Client: My target is an AAA family ATPase from Micrococcales.

Target sequence: MRIVVSGTHASGKSTLVSDLVMTLPGYASLGDPFDLVDVDDPACAASFLAQFEVSVERLAELPRGACTVLERGPLDFLAYLEALGALGRSTVAPAALDRLRATAAQALEGVDVLVVLALDEGHGIWVPEHEDPELREAMDRHLLDLCADDDLVAGVGQVIEVAGSPQDRAQVVLTAMGSTAR

Starting binder: SRSEAIEELIEIVRKAGNNKDFEEAIEQLKRLKEKLKGGSDESSKRFILIIDILIEIYEFLIRRRRRR

Predicted starting complex, target first:
């Protein structure tokens, strides 16, 4: 099955991906397309767009029946681009964003489970100013809206939002995988 | 190959992030776009779209820098 784990920075994605791969026999993981995006960099929109393209290509290149957990998908990077635009830090034209939305919808066809890690208010992680807490929160809001858009996720088997302890989150995903495999 | 084109795009973006030479990034993207010219498949069209958006992002950054 193809599992995509989406979430803003500092949301617990790497932990969940690690826990899933350790639990699932024969599964491999694909980490964040670029480990280091300087979110304070004025050029970070270019980095997110390049990562968008990498994420689309990763999904397109997966063989039929691949057992893979991907840390981030194309909606993550689209959410960052939309958040930057909303914050006045980027000027990607609305028509261009619409074409990227269509690309993301096509790339997501055949994803079995899209796992969304929304920010957990009850277990808040303090984020240093250099990790851009304003962008972090704006991206989370845009990501949730994108993942709730039926047109974008029409080709995805299940879209689930997870919260709670690392163990709770992993268990919810495993349960959803049992349902989608049918 | 598309794999090579993606690696070249990543390197252009990484270099521009490090040295802030957005004019050179645009030149390199235009050259990369020319290598993809003639492809009619959805992958080639998508890649050209991505390159065109990157050029617009870098043009915005150049203008913003000149106004400050």

Consultant: Every structure and outcome here is a computed prediction, with no laboratory measurement behind it.

Client: Binder Arg2 forms a salt bridge with target Glu57, while Leu9 touches target Ala50 and Ile10 meets target Phe34 and Val54. Is p.Arg2Glu + p.Leu9Met + p.Ile10Gly worth synthesizing for tighter binding?

Consultant: No, it is predicted to bind worse. Met9 adds target Glu53, but Glu2 puts a negative charge beside target Glu57, and Gly10 only grazes target Phe34. Repulsion and lost packing may both contribute.

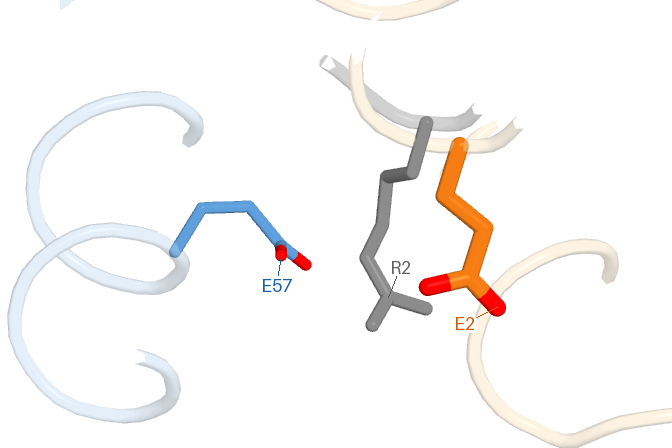
Binder p.Arg2Glu is shown beside target Glu57, with the old side chain gray, the new one orange and the target blue. Dashes in these pictures mark polar contacts in a single prediction; the discussion ignores those that don't recur across predictions.

Client: Binder Ile53 rests against target Leu49, Val92, Ala96 and Leu100. How does p.Arg2Leu + p.Ile10Arg + p.Ile53Leu alter recognition?

Consultant: Predicted recognition worsens. Leu2 cannot keep the salt bridge, and Leu53 loses target Val92 and Leu100. Arg10 hydrogen-bonds to the backbone of target Pro33, but its charge may suit that nonpolar patch poorly.

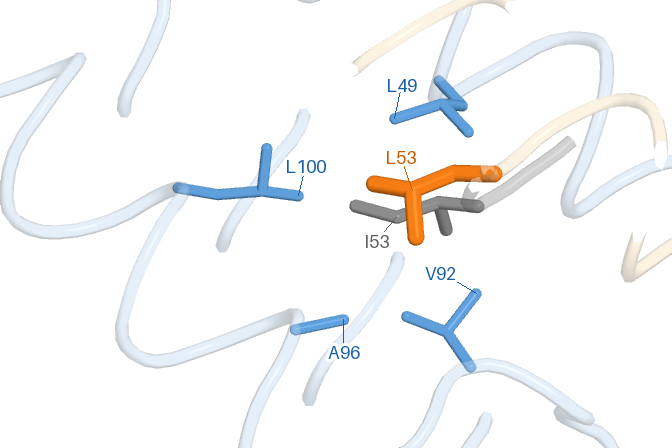
Binder p.Ile53Leu is shown with target Leu49, Val92, Ala96 and Leu100.

Client: Binder Val13 touches target Ala46, Ser47 and Ala50; Ile50 touches target Leu49, Phe52 and Glu53; Leu54 touches target Ala46 and Leu49. Would p.Val13His + p.Ile50Leu + p.Leu54Ile help or hurt?

Consultant: It is predicted to hurt badly. The binder cannot be placed reliably, so contacts offer no explanation. Histidine crowding the small target residues is only a guess.

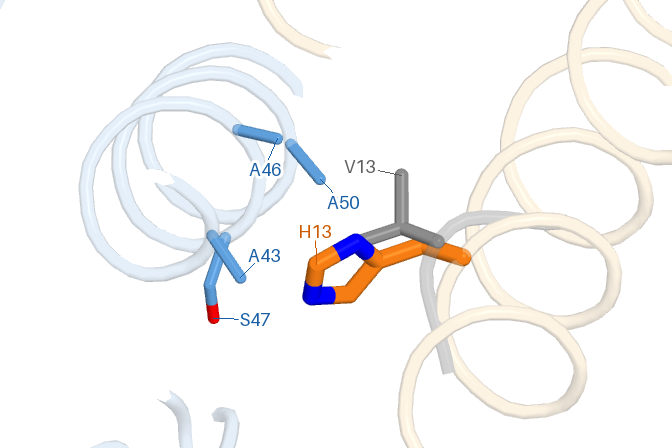
Binder p.Val13His is shown with target Ala43, Ala46, Ser47 and Ala50.

Client: In the binder's third helix, Ile57 contacts target Ala45, Ala46 and Val92, and Phe60 contacts target Thr91. Would you expect p.Ile50Gln + p.Ile57Val + p.Phe60Asn to loosen the hold?

Consultant: Yes, the modelled hold loosens. Gln50 retains only target Glu53, while Val57 and Asn60 hardly reach the target. Smaller or more polar side chains probably thin out this helix's hydrophobic face.

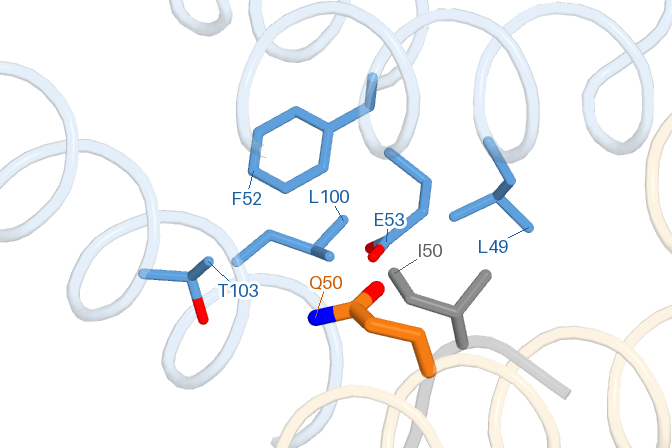
Binder p.Ile50Gln is shown with target Leu49, Phe52 and Glu53.

Client: Binder Ile6 meets target Glu57, Phe22 meets target Ala43, and Leu61 meets target Pro42 and Ala43. Would p.Ile6Leu + p.Phe22Leu + p.Leu61Met bind better or worse than the parent sequence?

Consultant: Neither; the prediction is about the same. Leu6 adds target Glu53 and Val54, while Leu22 and Met61 make no lasting contact. Either the lost contacts matter little or the gain offsets them.

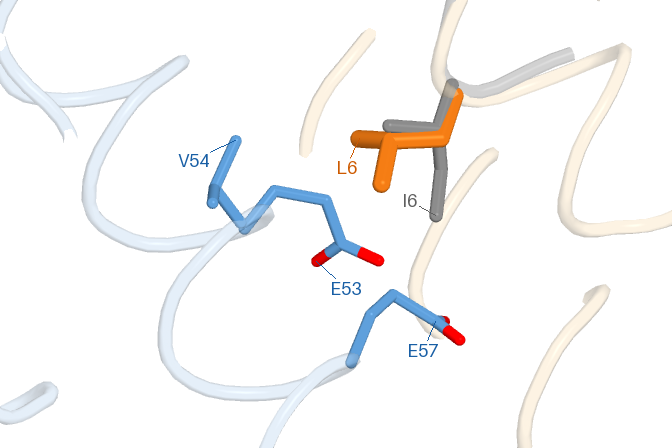
Binder p.Ile6Leu is shown with target Glu53, Val54 and Glu57.

Client: Binder Arg46 forms salt bridges with target Glu53 and Glu57 and touches target Val56 and Thr103. Tyr58 rests on target Ala46, and Arg64 grazes target Arg89. Is binding stronger or weaker with p.Arg46Gln + p.Tyr58Leu + p.Arg64Lys?

Consultant: Neither; computed binding is about equal. Gln46 hydrogen-bonds to target Thr103, while Leu58 and Lys64 make only glancing contact. The salt bridges from position 46 appear replaceable.

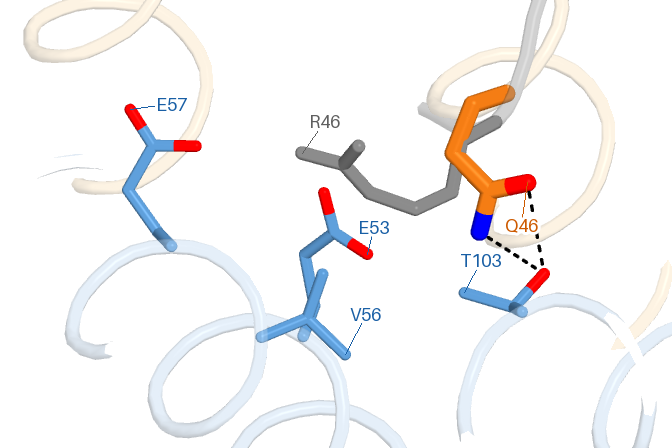
Binder p.Arg46Gln is shown with target Glu53, Val56, Glu57 and Thr103.

Client: Is p.Arg46Ser + p.Leu54Tyr + p.Ile57Val worth making? It replaces that arginine along with binder residues lying against target Ala46.

Consultant: No, expect far worse binding. No dependable arrangement emerges from which to read contacts. Tyrosine may be too bulky at binder position 54, though this variant does not isolate it.

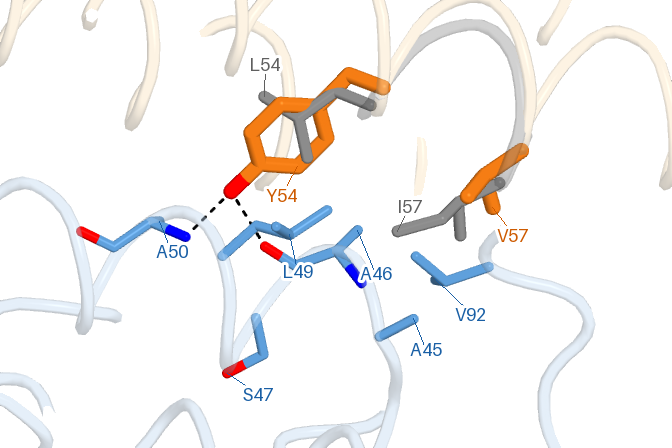
Binder p.Leu54Tyr + p.Ile57Val is shown with target Ala45, Ala46, Leu49 and Val92.

Client: How does p.Val13Asp + p.Ile50Val + p.Phe60Tyr affect recognition, given the old residues' contacts around target Ala46, Phe52 and Thr91, respectively?

Consultant: Recognition is predicted to worsen. Asp13 hydrogen-bonds to target Ser47 but loses target Ala46, Val50 loses target Phe52, and Tyr60 keeps target Thr91. Partly burying a charge and shortening a hydrophobic side chain are both plausible costs.

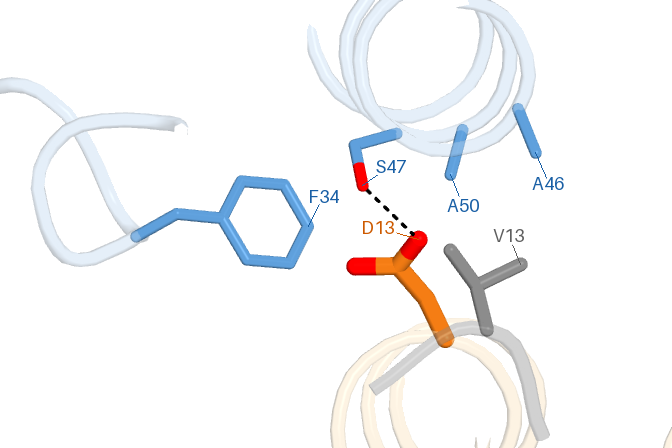
Binder p.Val13Asp is shown with target Phe34, Ala46, Ser47 and Ala50.

Client: Would p.Phe22Asp + p.Arg46His + p.Ile53Leu help or hurt? The old residues meet target Ala43, the target's glutamates and the patch around target Val92, respectively.

Consultant: It hurts, by prediction. Asp22 loses steady contact, His46 trades the salt bridges for a hydrogen bond to target Glu53, and Leu53 again loses target Val92 and Leu100. These losses may add up.

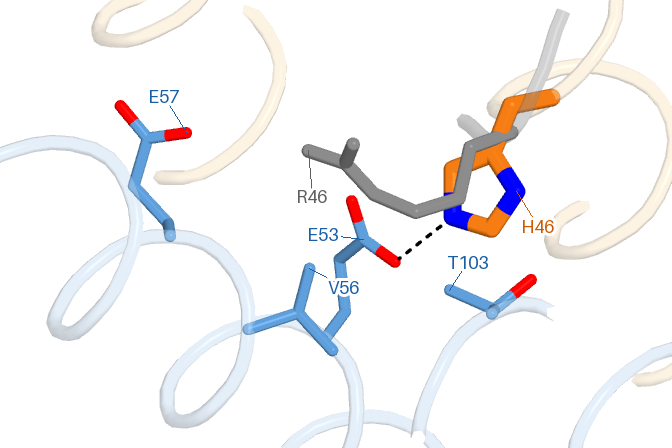
Binder p.Arg46His is shown with target Glu53, Val56, Glu57 and Thr103.

Client: Binder Ile6 lies against target Glu57, while Gly17 and Arg64 only brush target Asp41 and Arg89, respectively. Would p.Ile6Tyr + p.Gly17Ser + p.Arg64Met loosen the hold?

Consultant: No, the predicted hold is essentially unchanged. Tyr6 adds target Glu53 and Val54, Ser17 hydrogen-bonds to target Ser47, and Met64 has no stable partner. Extra contacts apparently need not bring a gain.

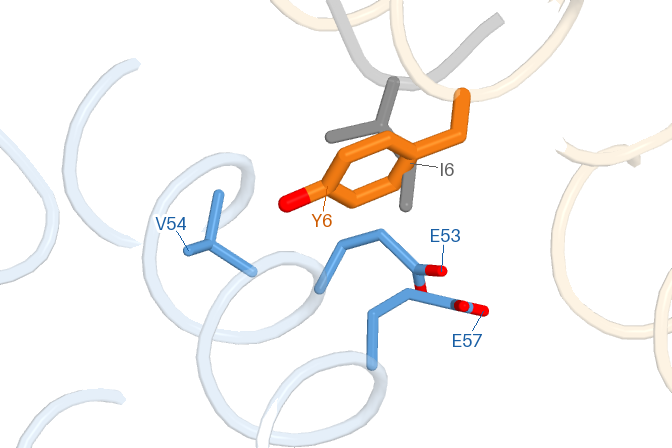
Binder p.Ile6Tyr is shown with target Glu53, Val54 and Glu57.

Client: The variant p.Arg2Leu + p.Arg46Met + p.Leu61Asn replaces the arginines paired with target Glu57 and the leucine on target Pro42. Is it better or worse than the parent sequence?

Consultant: Neither; expected binding is similar. Leu2 skims target Glu57, Met46 touches target Thr103, and Asn61 keeps target Pro42 and Ala43. The arginine salt bridges vanish, as does that between binder Lys20 and target Asp41, suggesting that charge pairing is secondary here.

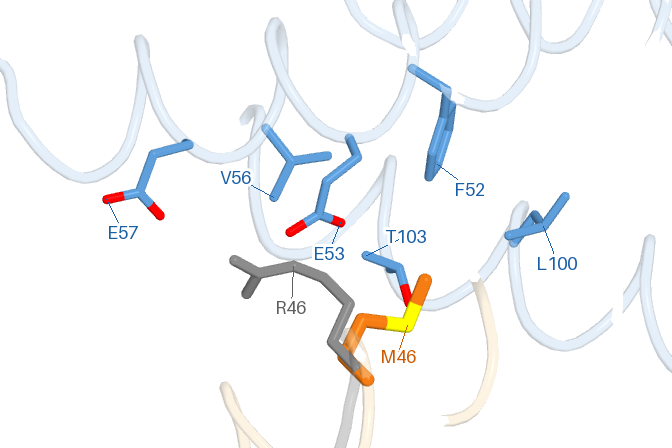
Binder p.Arg46Met is shown with target Glu53, Glu57 and Thr103.

Client: Binder Leu49 leans on target Arg99, Ile57 on target Ala45, Ala46 and Val92, and Leu61 on target Pro42 and Ala43. Pick the word for p.Leu49Ala + p.Ile57Gly + p.Leu61Met: stronger or weaker?

Consultant: Much weaker, as modelled. The binder shifts, Ala49 loses steady contact, and Gly57 and Met61 merely brush target Thr91 and Cys44, respectively. Stripping the side chains at 49 and 57 probably removes support, and glycine may also destabilize the helix.

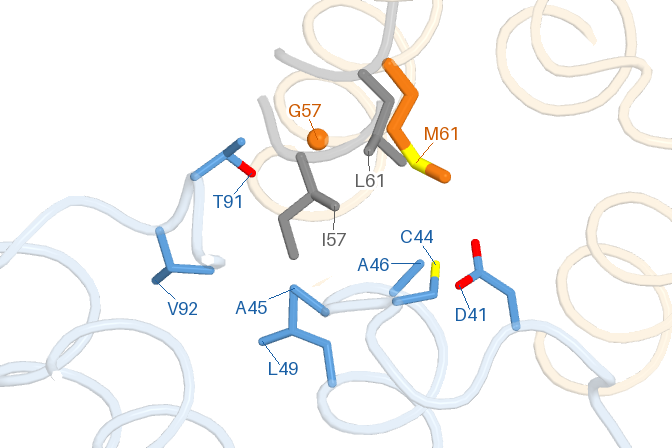
Binder p.Ile57Gly + p.Leu61Met is shown with target Cys44, Ala45, Ala46, Thr91 and Val92.

Client: Binder Phe47 touches target Glu53, in the acidic patch that Ile6 and Arg46 also meet. Is p.Ile6Ala + p.Arg46Thr + p.Phe47Val worth synthesizing?

Consultant: No, predicted binding is worse. Ala6 and Val47 keep their partners, while Thr46 scarcely reaches target Glu53 and Thr103. The contacts explain little, though shrinking all three side chains may leave the packing sparse.

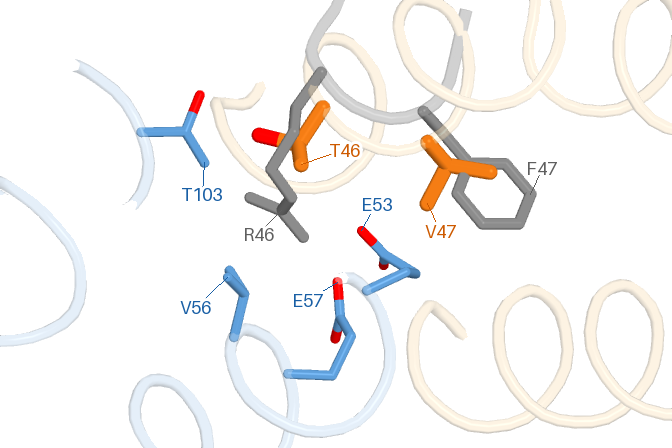
Binder p.Arg46Thr + p.Phe47Val is shown with target Glu53, Val56, Glu57 and Thr103.

Client: What does p.Arg2Gln + p.Ile50Met + p.Leu61Ile do to recognition? The old residues' partners include target Glu57, Phe52 and Pro42, respectively.

Consultant: Computed recognition worsens. Gln2 loses the salt bridge, Met50 exchanges target Phe52 for target Leu100, and Ile61 keeps its contacts. Since positions 2 and 61 tolerate other changes, I suspect the altered shape at 50.

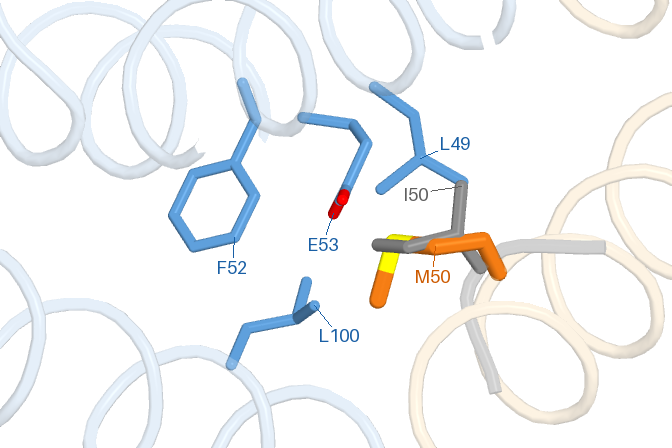
Binder p.Ile50Met is shown with target Leu49, Phe52, Glu53 and Leu100.

Client: With binder Ile6 on target Glu57, Ile10 on target Phe34 and Val54, and Tyr58 on target Ala46, would p.Ile6Lys + p.Ile10Arg + p.Tyr58Phe help or hurt?

Consultant: It is expected to hurt. Lys6 gains a salt bridge to target Glu57 and Phe58 keeps target Ala46, but Arg10 loses target Phe34. Position 10 again seems to prefer a hydrophobic side chain.

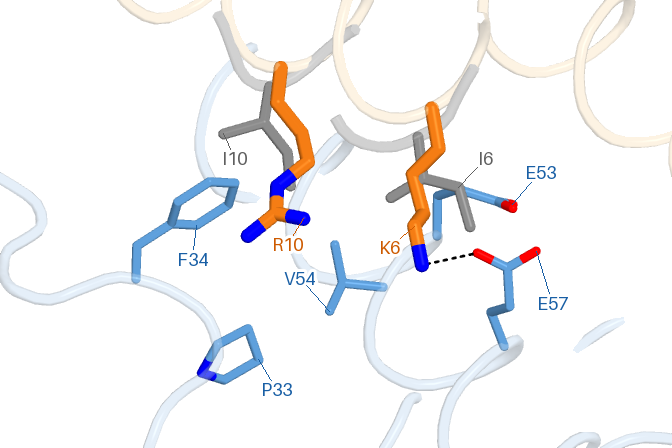
Binder p.Ile6Lys + p.Ile10Arg is shown with target Phe34, Val54 and Glu57.

Client: Binder Phe22 touches target Ala43, binder Leu49 touches target Arg99, and binder Leu54 touches target Ala46 and Leu49. Would p.Phe22Tyr + p.Leu49Phe + p.Leu54Ile loosen the hold?

Consultant: No, the predicted hold tightens, and this becomes the parent sequence. Tyr22 and Ile54 keep the same partners, while Phe49 adds target Ala96. Binder Ser43 gains a hydrogen bond to target Glu57, and target Leu100 now meets binder Ile50 instead of Ile53. The ring at 49 may fill space better, but no change can take sole credit.

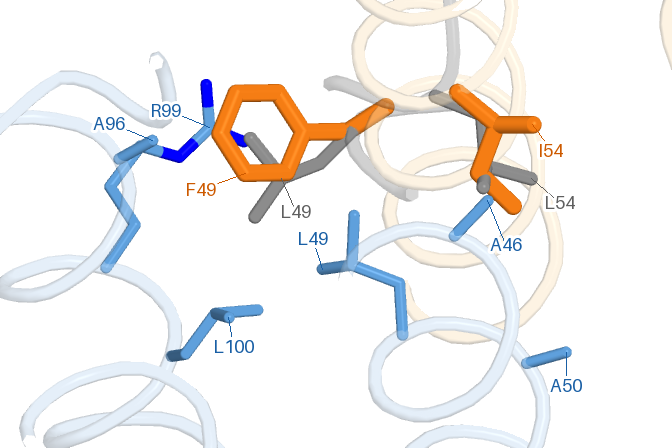
Binder p.Leu49Phe + p.Leu54Ile is shown with target Ala46, Leu49, Ala96 and Arg99.

Client: In this parent sequence, Gly17 grazes target Asp41, Arg46 pairs with target Glu53 and Glu57, and Ile53 touches target Leu49, Val92 and Ala96. Would p.Gly17Met + p.Arg46Ile + p.Ile53Leu bind better or worse?

Consultant: Better, by prediction, so these changes are kept too. Met17 reaches target Leu36, Ile46 gives up the salt bridges and lies against target Arg99, and binder Phe49 gains target Leu100. Leu53 loses target Val92, but the added nonpolar packing plausibly outweighs the losses.

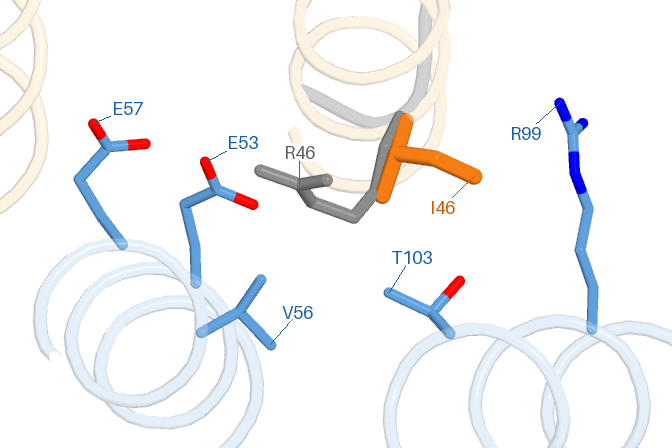
Binder p.Arg46Ile is shown with target Glu53, Glu57, Arg99 and Thr103.

Client: Which design is best overall?

Consultant: The one carrying p.Gly17Met + p.Phe22Tyr + p.Arg46Ile + p.Leu49Phe + p.Ile53Leu + p.Leu54Ile. It is predicted to bind far better than the starting binder, with a confidently modelled interface.

Its sequence: SRSEAIEELIEIVRKAMNNKDYEEAIEQLKRLKEKLKGGSDESSKIFIFIIDLIIEIYEFLIRRRRRR

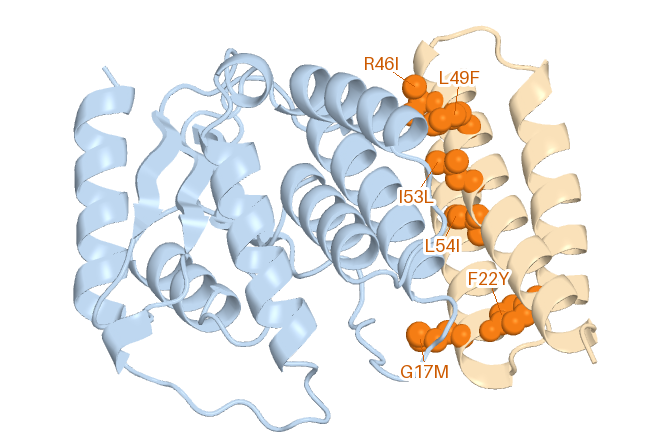
The final complex is shown with the target pale blue, the binder pale orange and the changed side chains as orange spheres.

Client: What does this target want from a binder?

Consultant: The predictions favor a closely fitted hydrophobic face, although the changes come in groups, so each position's role is inferred. On the binder's first helix, that means Ile10 against target Phe34 and Val54, and a compact Val13 against target Ala46 and Ala50. On the third, it means Ile50 against target Leu49 and Phe52, leucine or isoleucine at 53 and 54, and Ile57 over target Ala45 and Ala46. The best design extends this face with Met17 toward target Leu36, and Ile46 and Phe49 toward target Arg99.

Binder positions 6, 61 and 64 look tolerant, and the salt bridges appear dispensable. The predictions disfavor glycine at 10 or 57, charge at 10 or 13, any tested replacement of Ile50, tyrosine at 54, and glutamate at 2 beside target Glu57. Judge each change in context: p.Ile53Leu and p.Leu54Ile both occur in variants predicted to bind worse, yet both belong to the best design.